# Reading an Interface Edit by Edit: A Three-Helix Minibinder on a DUF523 Domain Protein

The target is a DUF523 domain-containing protein from *Loigolactobacillus*. The sequence used here may be one domain of it.

Target sequence: MCGRSIAVVSHCVLNQNVVVHGLERAVGAFPFVKDIPGKIGLVQLPCPEFLLLGPDRPSMTYKDYLEINNYQQKCTQLLAPTILELKGYQKAGVRIIGLIGIAQSPNCGITGQRGVFMTEFLQLCQENNIRMPYIEVPIDYPDDRQFGKKVSLFLKGDH

The binder is a 90-residue helical minibinder.

Starting binder sequence: SPELLAAVARALRQIDRYRADIEEWLAAGGDDEEVDRLYAFAKNMKSLFLKALGDDDEQALSQLLRYFRARRRKLRRVFKRVGIPDDDDD

Folding the sequences together gives this model.
């Protein structure tokens, strides 16, 4: 009766050490992760910035990422194992109940100017008949003290 | 937008003051992990603002301004904790 479920999260949700030094918003994982019910598996997206550009990369804008040679193709390549994993969950009857992105991130933003990496991820999901609702870590987190509750309610909702 | 550019100019002046205050504090023997992170933050924010200005990218400038303002409160709390003067007292 109780279904198995997973949620997909941007890499930095679980590991702030991939962020450009000085732009971290937490030590380790975001604090709201503890508000996610323990029965929900967390699928961590790869961080394209860290994997393709390294820890010592400069801070970059959306336009900067679009100007990197073959960046979108490289993002698609990084996502192949994740897409294979998500297809496996669907085949096994494990529900994909949500996506947690990063508001206004040039790679992981979902609303407004969608991030370059997130655009590739959601396109691959659409091509593979994978759909999920989404929520974003707000730009003023962790000062937004209500976000942990919002995430918990989002993941409990019937989407 | 002249209003956006004026706000960005104010933010850049604030960033320069924060960097100078941190550098003075470090030179006086200060040592604190949060201050080190805020110093890196201030340098990265300036770099991003200057890049977006050079690109005439008003959307990026607006987003960076919101991000900077959201983090400024933490910066001021850390400054108070370690004894670095608040810019508003100048």
């Amino acid at each position: 009766m109780c279904g198995r479920s997973i949620a997909v999260v941007s890499h930095c949700v679980l590991n702030q050490n991939v962020v450009v030094h000085g732009l971290e918003r937490a030590v380790g994982a975001f604090p709201f992760v503890k508000d996610i019910p323990g029965k929900i598996g967390l699928v961590q997206l790869p961080c394209p910035e860290f994997l393709l550009l390294g820890p010592d990369r400069p801070s970059m804008t959306y336009k900067d990422y679009l100007e990197i040679n073959n960046y979108q193709q490289k993002c698609t390549q990084l996502l192949a194992p994740t897409i294979l994993e998500l297809k496996g969950y669907q085949k096994a009857g494990v529900r994909i109940i949500g996506l947690i992105g990063i508001a206004q991130s040039p790679n992981c933003g979902i609303t407004g100017q969608r991030g370059v990496f997130m655009t590739e991820f959601l396109q691959l999901c659409q091509e593979n008949n994978i759909r999920m609702p989404y929520i974003e870590v707000p730009i003023d987190y962790p000062d937004d003290r209500q976000f942990g509750k919002k995430v918990s309610l989002f993941l409990k909702g019937d989407h | 937008s002249p209003e956006l550019l004026a706000a960005v100019a104010r933010a850049l002046r604030q960033i320069d003051r924060y960097r100078a205050d941190i550098e003075e504090w470090l030179a006086a023997g200060g040592d604190d992990e949060e201050v080190d992170r805020l110093y890196a933050f201030a340098k990265n924010m300036k770099s991003l603002f200057l890049k977006a200005l050079g690109d005439d990218d008003e959307q990026a400038l607006s987003q960076l301004l919101r991000y900077f303002r959201a983090r400024r409160r933490k910066l001021r709390r850390v400054f108070k904790r370690v004894g670095i003067p608040d810019d508003d007292d100048d």

All structures and outcomes here are computed, not measured.

The site on the target is mostly loops. One stretch runs from Val20 to Val27 and includes His21, Gly22, Leu23 and Arg25. A second holds Ser59, Met60 and Thr61, leading into a short helical piece with Lys63 and Asp64. Gln104 and Gln113 add polar surface, and the segment from Ile139 to Asp143 offers a greasy residue, a proline and two acids.

Two binder helices cover this surface. Helix 2 places Phe41, Asn44 and Leu48 over the His21 and Ser59 loops, with Lys51 in a salt bridge to the target's Asp64. Helix 3 runs past Gln113, Gln104 and the Ile139–Asp143 segment, where the binder's Arg73 and Arg77 pair with the target's Asp143.

Each mutant below is compared with the template, meaning the best design so far.

## K74R

This edit swaps one positive side chain for another on helix 3, near the end that faces the target's Asp143. The mutant ranks better than the template. Lys74 has no steady contact with the target, while Arg74 comes just within reach of Asp143. Arg73 loses its salt bridge with that same aspartate, so the listed contacts don't simply add up to a gain. Arginine's longer, broader end may suit this edge of the site. The edit is carried forward.

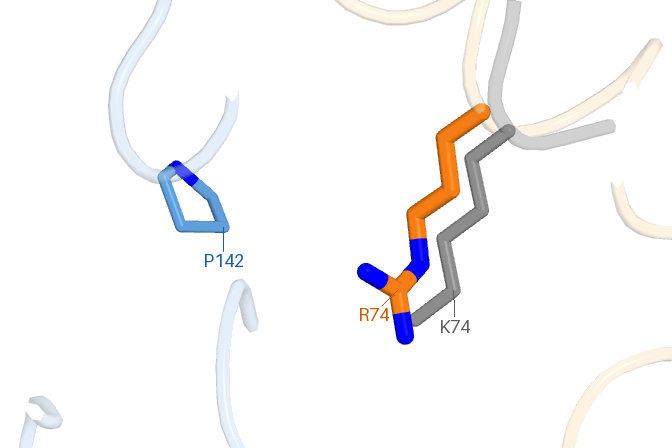
K74R, with the old side chain in gray, the new one in orange and the target's Pro142 in blue. Here and below, any dashes link polar atoms that lie close in one sampled model; the text counts only contacts that most of the models share.

## D57T

Asp57 sits in the loop between helices 2 and 3, and the edit replaces its acid with a small, neutral threonine. This mutant is predicted to bind more weakly. Asp57 lies at the margin of contact with the target's Lys63, and Thr57 has no steady contact at all. Elsewhere, Arg73 regains its salt bridge with Asp143, but Gln59 no longer packs against Gln113. Losing a negative charge near a lysine probably contributes. The template keeps Asp57.

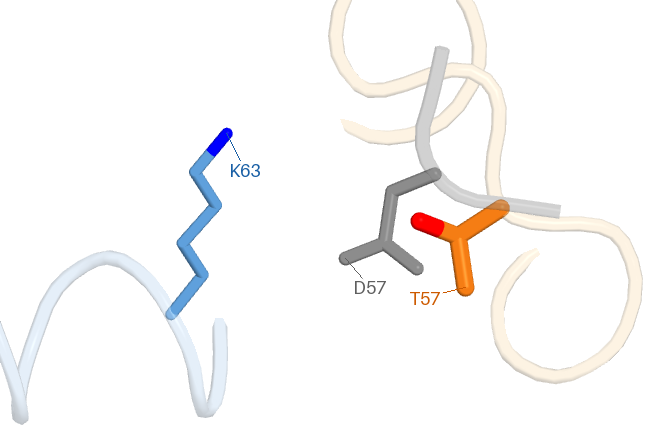
D57T, shown beside the target's Lys63.

## D36E

On helix 2, this edit lengthens an acidic side chain by one carbon and keeps its charge. Predicted binding is essentially unchanged. Asp36 only grazes the target's His21, whereas Glu36 packs against it and forms a hydrogen bond. The extra contact brings no visible benefit, a reminder that a new hydrogen bond at the rim need not improve a design. Asp36 stays.

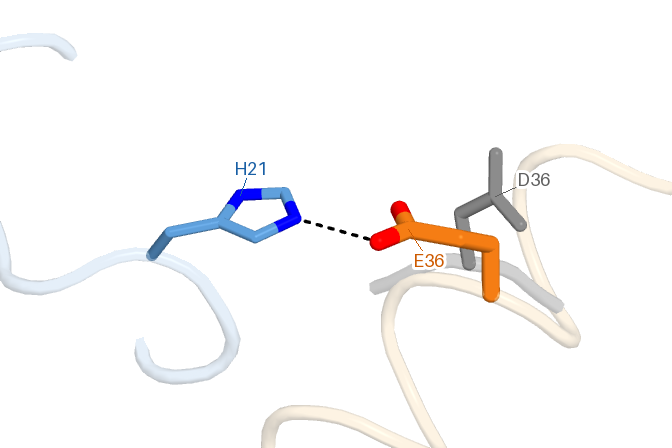
D36E, shown with the target's His21.

## R71Q

Here a charged arginine in the middle of helix 3's contact face becomes a neutral glutamine. The mutant ranks better, and the edit joins the template. Arg71 packs against the target's Arg25, which puts two positive charges side by side, and it hydrogen-bonds to the backbone of Ile139. Gln71 keeps both contacts and adds a hydrogen bond to the backbone of Tyr141, while the neighboring Ala70 now packs on Ile139. The likely reason is that glutamine preserves the polar contacts without the charge repulsion.

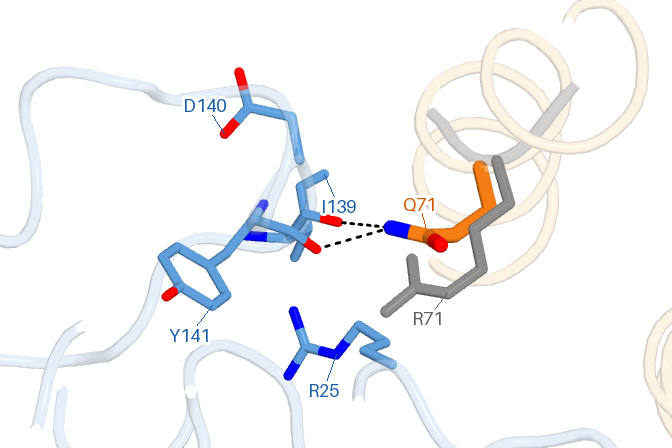
R71Q, with the target's Arg25, Ile139, Asp140 and Tyr141.

## R66P

This edit puts a proline into helix 3, replacing an arginine that lies near the target's Gln104 and Ile139. Proline usually disfavors the interior of a helix, because its ring restricts the backbone and removes a hydrogen-bonding group. Even so, predicted binding is improved, and Pro66 is carried forward. The contacts don't explain why: Arg66 is only marginally in touch with Gln104 and Ile139, Pro66 keeps just the slight approach to Ile139, and Lys51 loses its packing on Asp64.

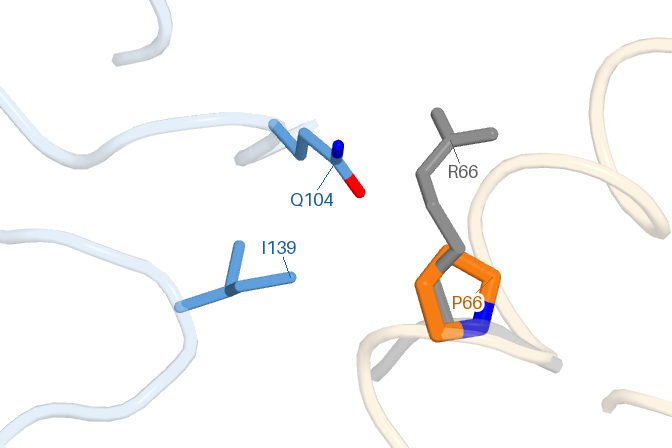
R66P, with the target's Gln104 and Ile139.

## Q63R

Gln63 is on helix 3, facing the target's two glutamines, and the edit gives it a long, positively charged side chain. The mutant ranks about level with the template. Gln63 packs on Gln104 and hydrogen-bonds to Gln113; Arg63 packs on both but loses the hydrogen bond. Lys51 also regains packing on Asp64. With no acid among the residues it touches here, the added charge has no obvious partner. Gln63 remains.

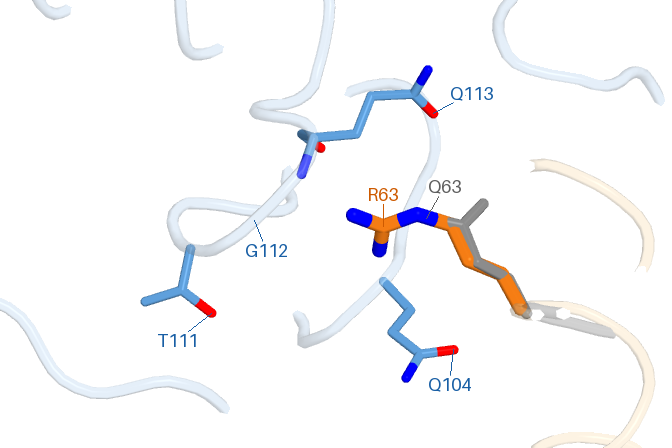
Q63R, with the target's Gln104, Thr111, Gly112 and Gln113.

## Y67I

The edit trades an aromatic tyrosine on helix 3 for a smaller, branched aliphatic side chain. It is predicted to bind more weakly. Both Tyr67 and Ile67 pack on the target's Ile139, so the direct contact survives in name. Around it, however, Gln63 stops packing on Gln104, and Gln71 loses its hydrogen bond to the backbone of Tyr141. Isoleucine lacks the breadth of the aromatic ring, which may leave this part of the interface less well filled. Tyr67 is retained.

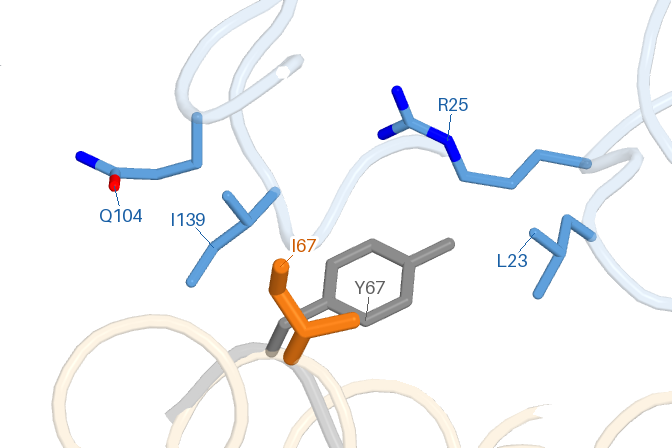
Y67I, with the target's Leu23, Arg25, Gln104 and Ile139.

## K51R

At the far end of helix 2, this edit exchanges one positive side chain for another beside the target's Asp64. Predicted binding stays about the same. Lys51 forms a salt bridge with Asp64; Arg51 forms one too and also packs against it. Either residue supplies the positive charge that the aspartate calls for, which fits the flat result. The template continues with Lys51.

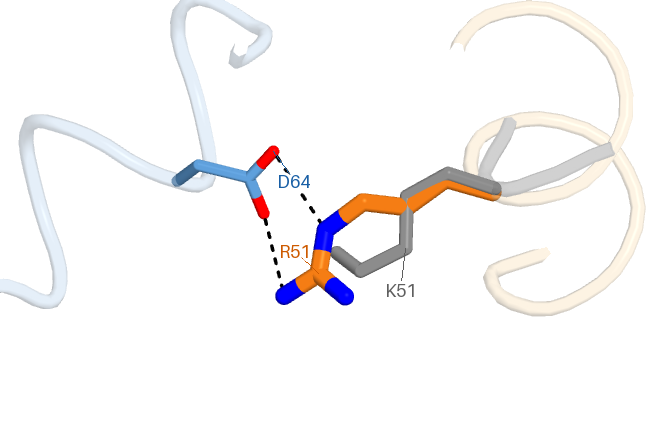
K51R, with the target's Asp64.

## L48M

Leu48 lies on helix 2, over the target's Ser59 loop, and the edit replaces it with the longer, more flexible methionine. The mutant ranks far worse. Leu48 packs on both Ser59 and Met60, while Met48 keeps only Ser59. The losses spread: Asn44 no longer packs on Leu23, Gln63 leaves Gln104, and Tyr67 leaves Ile139. Both side chains are hydrophobic, so shape is the more likely issue, with leucine's compact branching apparently fitting better. Leu48 stays in place.

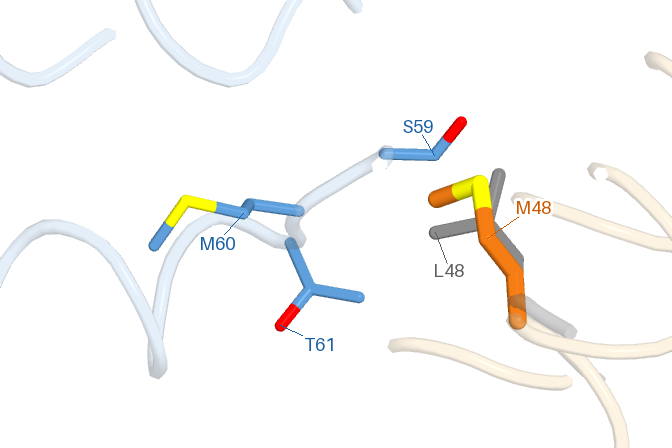
L48M, with the target's Ser59, Met60 and Thr61.

## D56E

This is another one-carbon extension of an acid, now in the loop between helices 2 and 3. Predicted binding is unchanged. Neither Asp56 nor Glu56 has a steady contact with the target, and the charge is the same, so there is little reason to expect a shift. The template keeps Asp56.

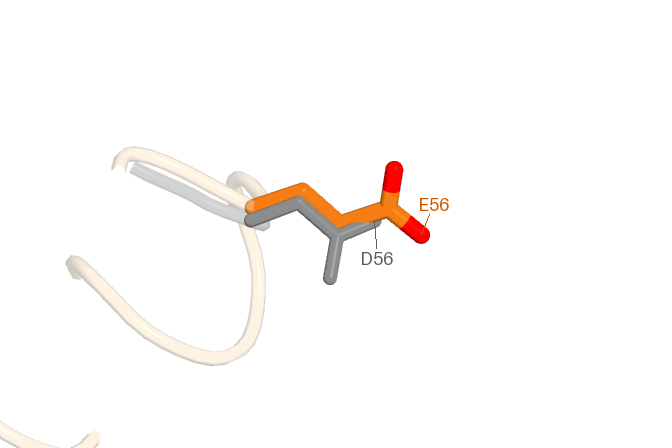
D56E, where no target residue is close enough to be drawn.

## Q63T

Position 63 is edited again, this time to a short polar side chain. The mutant comes out about even with the template. Thr63 packs on the target's Gln104 and hydrogen-bonds to it, whereas Gln63 packs on Gln104 and hydrogen-bonds to Gln113. One polar contact replaces another, which may be why little changes. Together with Q63R, this suggests a tolerant position. Gln63 remains.

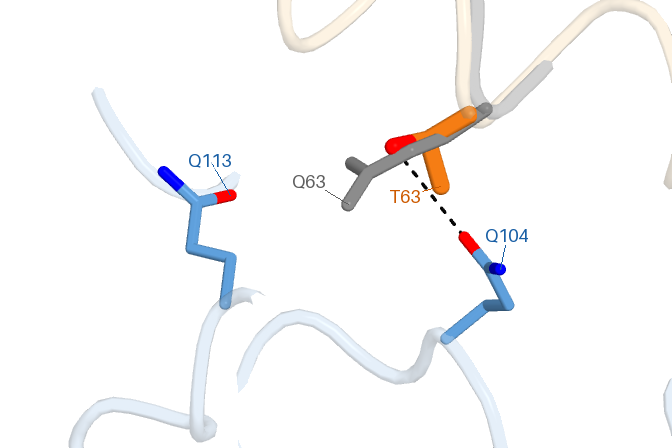
Q63T, with the target's Gln104 and Gln113.

## P66Q

The proline carried in the template now gives way to glutamine, a residue far more at home in a helix. There is no clear difference in predicted binding. Pro66 makes only a faint approach to the target's Ile139; Gln66 instead hydrogen-bonds to Gln104, and Lys51 gains packing on Asp64. Since a neutral polar residue does about as well, proline itself doesn't appear to be essential here. The template keeps Pro66.

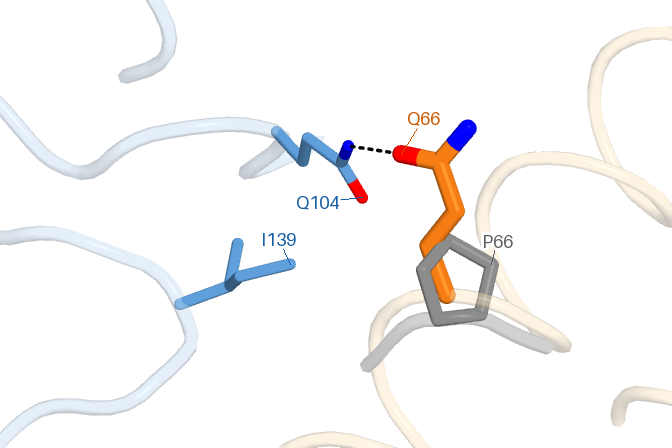
P66Q, with the target's Gln104 and Ile139.

## R74Q

This edit removes the positive charge from position 74 on helix 3. The mutant and the template rank about equally. Arg74 now packs on the target's Pro142, and Gln74 does the same. Arg37, over on helix 2, gains packing on Gly22 and a hydrogen bond to the backbone of Glu24. Keeping the contact with Pro142 seems to be enough, even without the charge. Arg74 stays.

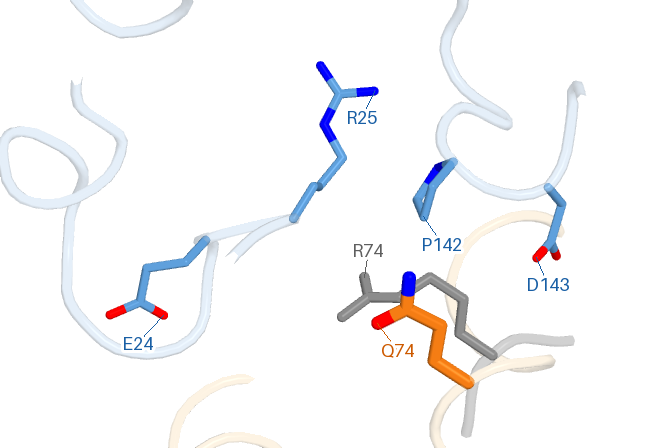
R74Q, with the target's Glu24, Arg25, Pro142 and Asp143.

## F41M

Phe41 lies on helix 2 against the target's glycine-containing loop, and the edit replaces its ring with a flexible, unbranched side chain. Predicted binding is reduced. Both residues pack on Gly22, and Arg37 even gains packing on Gly22 and hydrogen bonds to the backbones of Gly22 and Glu24. Against that, Gln71 loses its packing on Arg25 and its hydrogen bonds to the backbones of Ile139 and Tyr141. Methionine can't offer the flat, rigid surface of an aromatic ring, which may matter against glycine. Phe41 is kept.

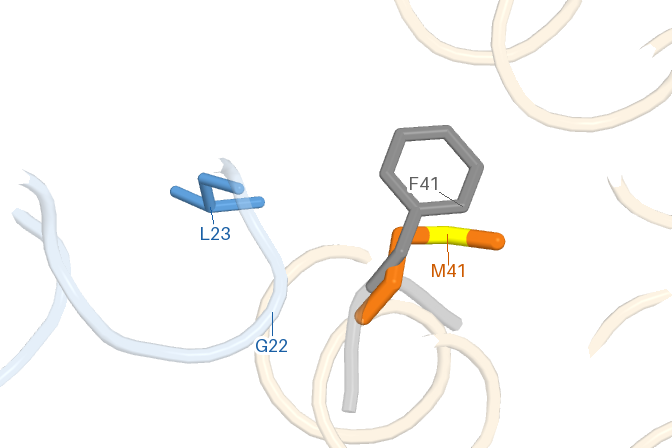
F41M, with the target's Gly22 and Leu23.

## R74E

Position 74 is tested once more, now with its charge reversed from positive to negative. This mutant is predicted to bind much more weakly. Arg74 packs on the target's Pro142; Glu74 makes no steady contact, and Arg77 loses its salt bridge with Asp143. An acid placed near Asp143 probably meets repulsion, an explanation that also fits the neutral glutamine being tolerated. Arg74 remains.

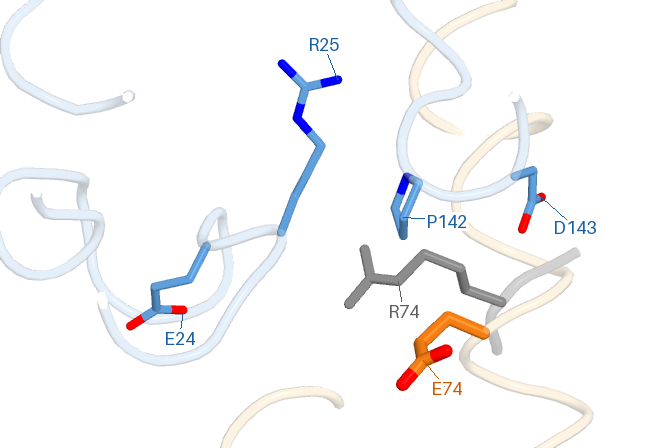
R74E, with the target's Glu24, Arg25, Pro142 and Asp143.

## F41L

The second edit at Phe41 brings in leucine, which is hydrophobic but smaller and not aromatic. It ranks worse than the template. Leu41 still packs on the target's Gly22, yet Gln71 loses its hydrogen bond to the backbone of Tyr141. As with methionine, greasiness alone doesn't replace the phenylalanine, which again points toward the ring. Phe41 stays.

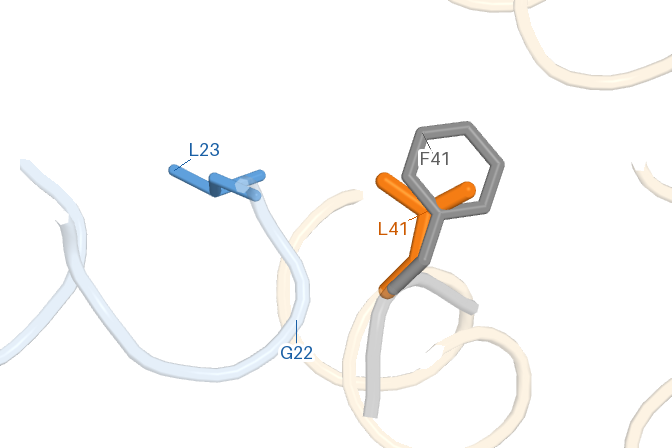
F41L, with the target's Gly22 and Leu23.

## R73K

On helix 3, this edit keeps the positive charge at position 73 but changes the group that carries it. Predicted binding is about the same. Arg73 forms a salt bridge with the target's Asp143, while Lys73 comes only marginally close to it. The charge is retained and Arg77 is still nearby, which may cushion the loss. The template keeps Arg73.

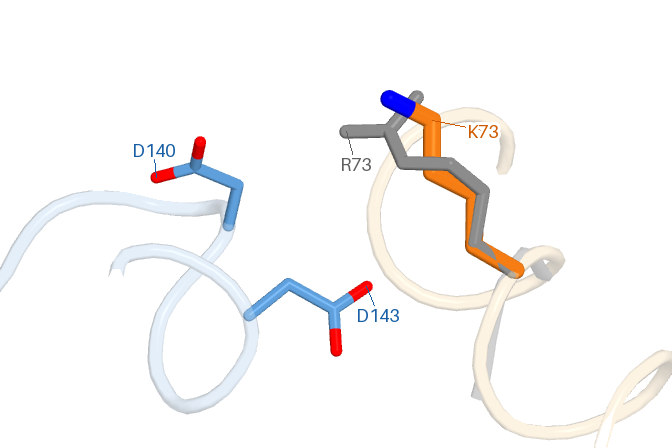
R73K, with the target's Asp140 and Asp143.

## The final design

The best design overall is the template carrying K74R, R71Q and R66P, and it ranks far better than the starting binder.

Final binder sequence: SPELLAAVARALRQIDRYRADIEEWLAAGGDDEEVDRLYAFAKNMKSLFLKALGDDDEQALSQLLPYFRAQRRRLRRVFKRVGIPDDDDD

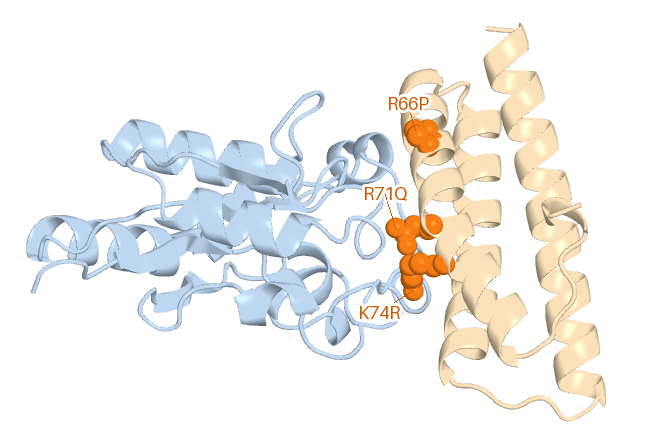
The whole final complex, with the target in pale blue, the binder in pale orange and the side chains that differ from the start as orange spheres.

## What this target wants from a binder

The predictions favor a hydrophobic core on helix 2 with specific shapes. Position 41 calls for an aromatic residue against Gly22, since both methionine and leucine rank worse. Position 48 favors leucine over Ser59 and Met60, and methionine there is the costliest hydrophobic swap tried. On helix 3, tyrosine at 67 is preferred to isoleucine beside Ile139.

Charge should complement the target locally. A positive residue at 51 suits Asp64, and lysine or arginine will do. Position 73, facing Asp143, also accepts either. At 74, arginine ranks above lysine and glutamine holds level with arginine, but glutamate is strongly disfavored. Next to Arg25, position 71 does better with neutral glutamine than with arginine. In the loop, Asp57 near Lys63 is worth keeping over threonine.

Some positions leave room to maneuver. Position 63 tolerates glutamine, arginine or threonine, while 36 and 56 accept either acid. At 66, proline and glutamine perform alike and proline ranks above arginine, though the contacts don't say why.

The main things to avoid are acids near Asp143, a second positive charge against Arg25, and flexible or undersized replacements for the hydrophobic residues that fill the center.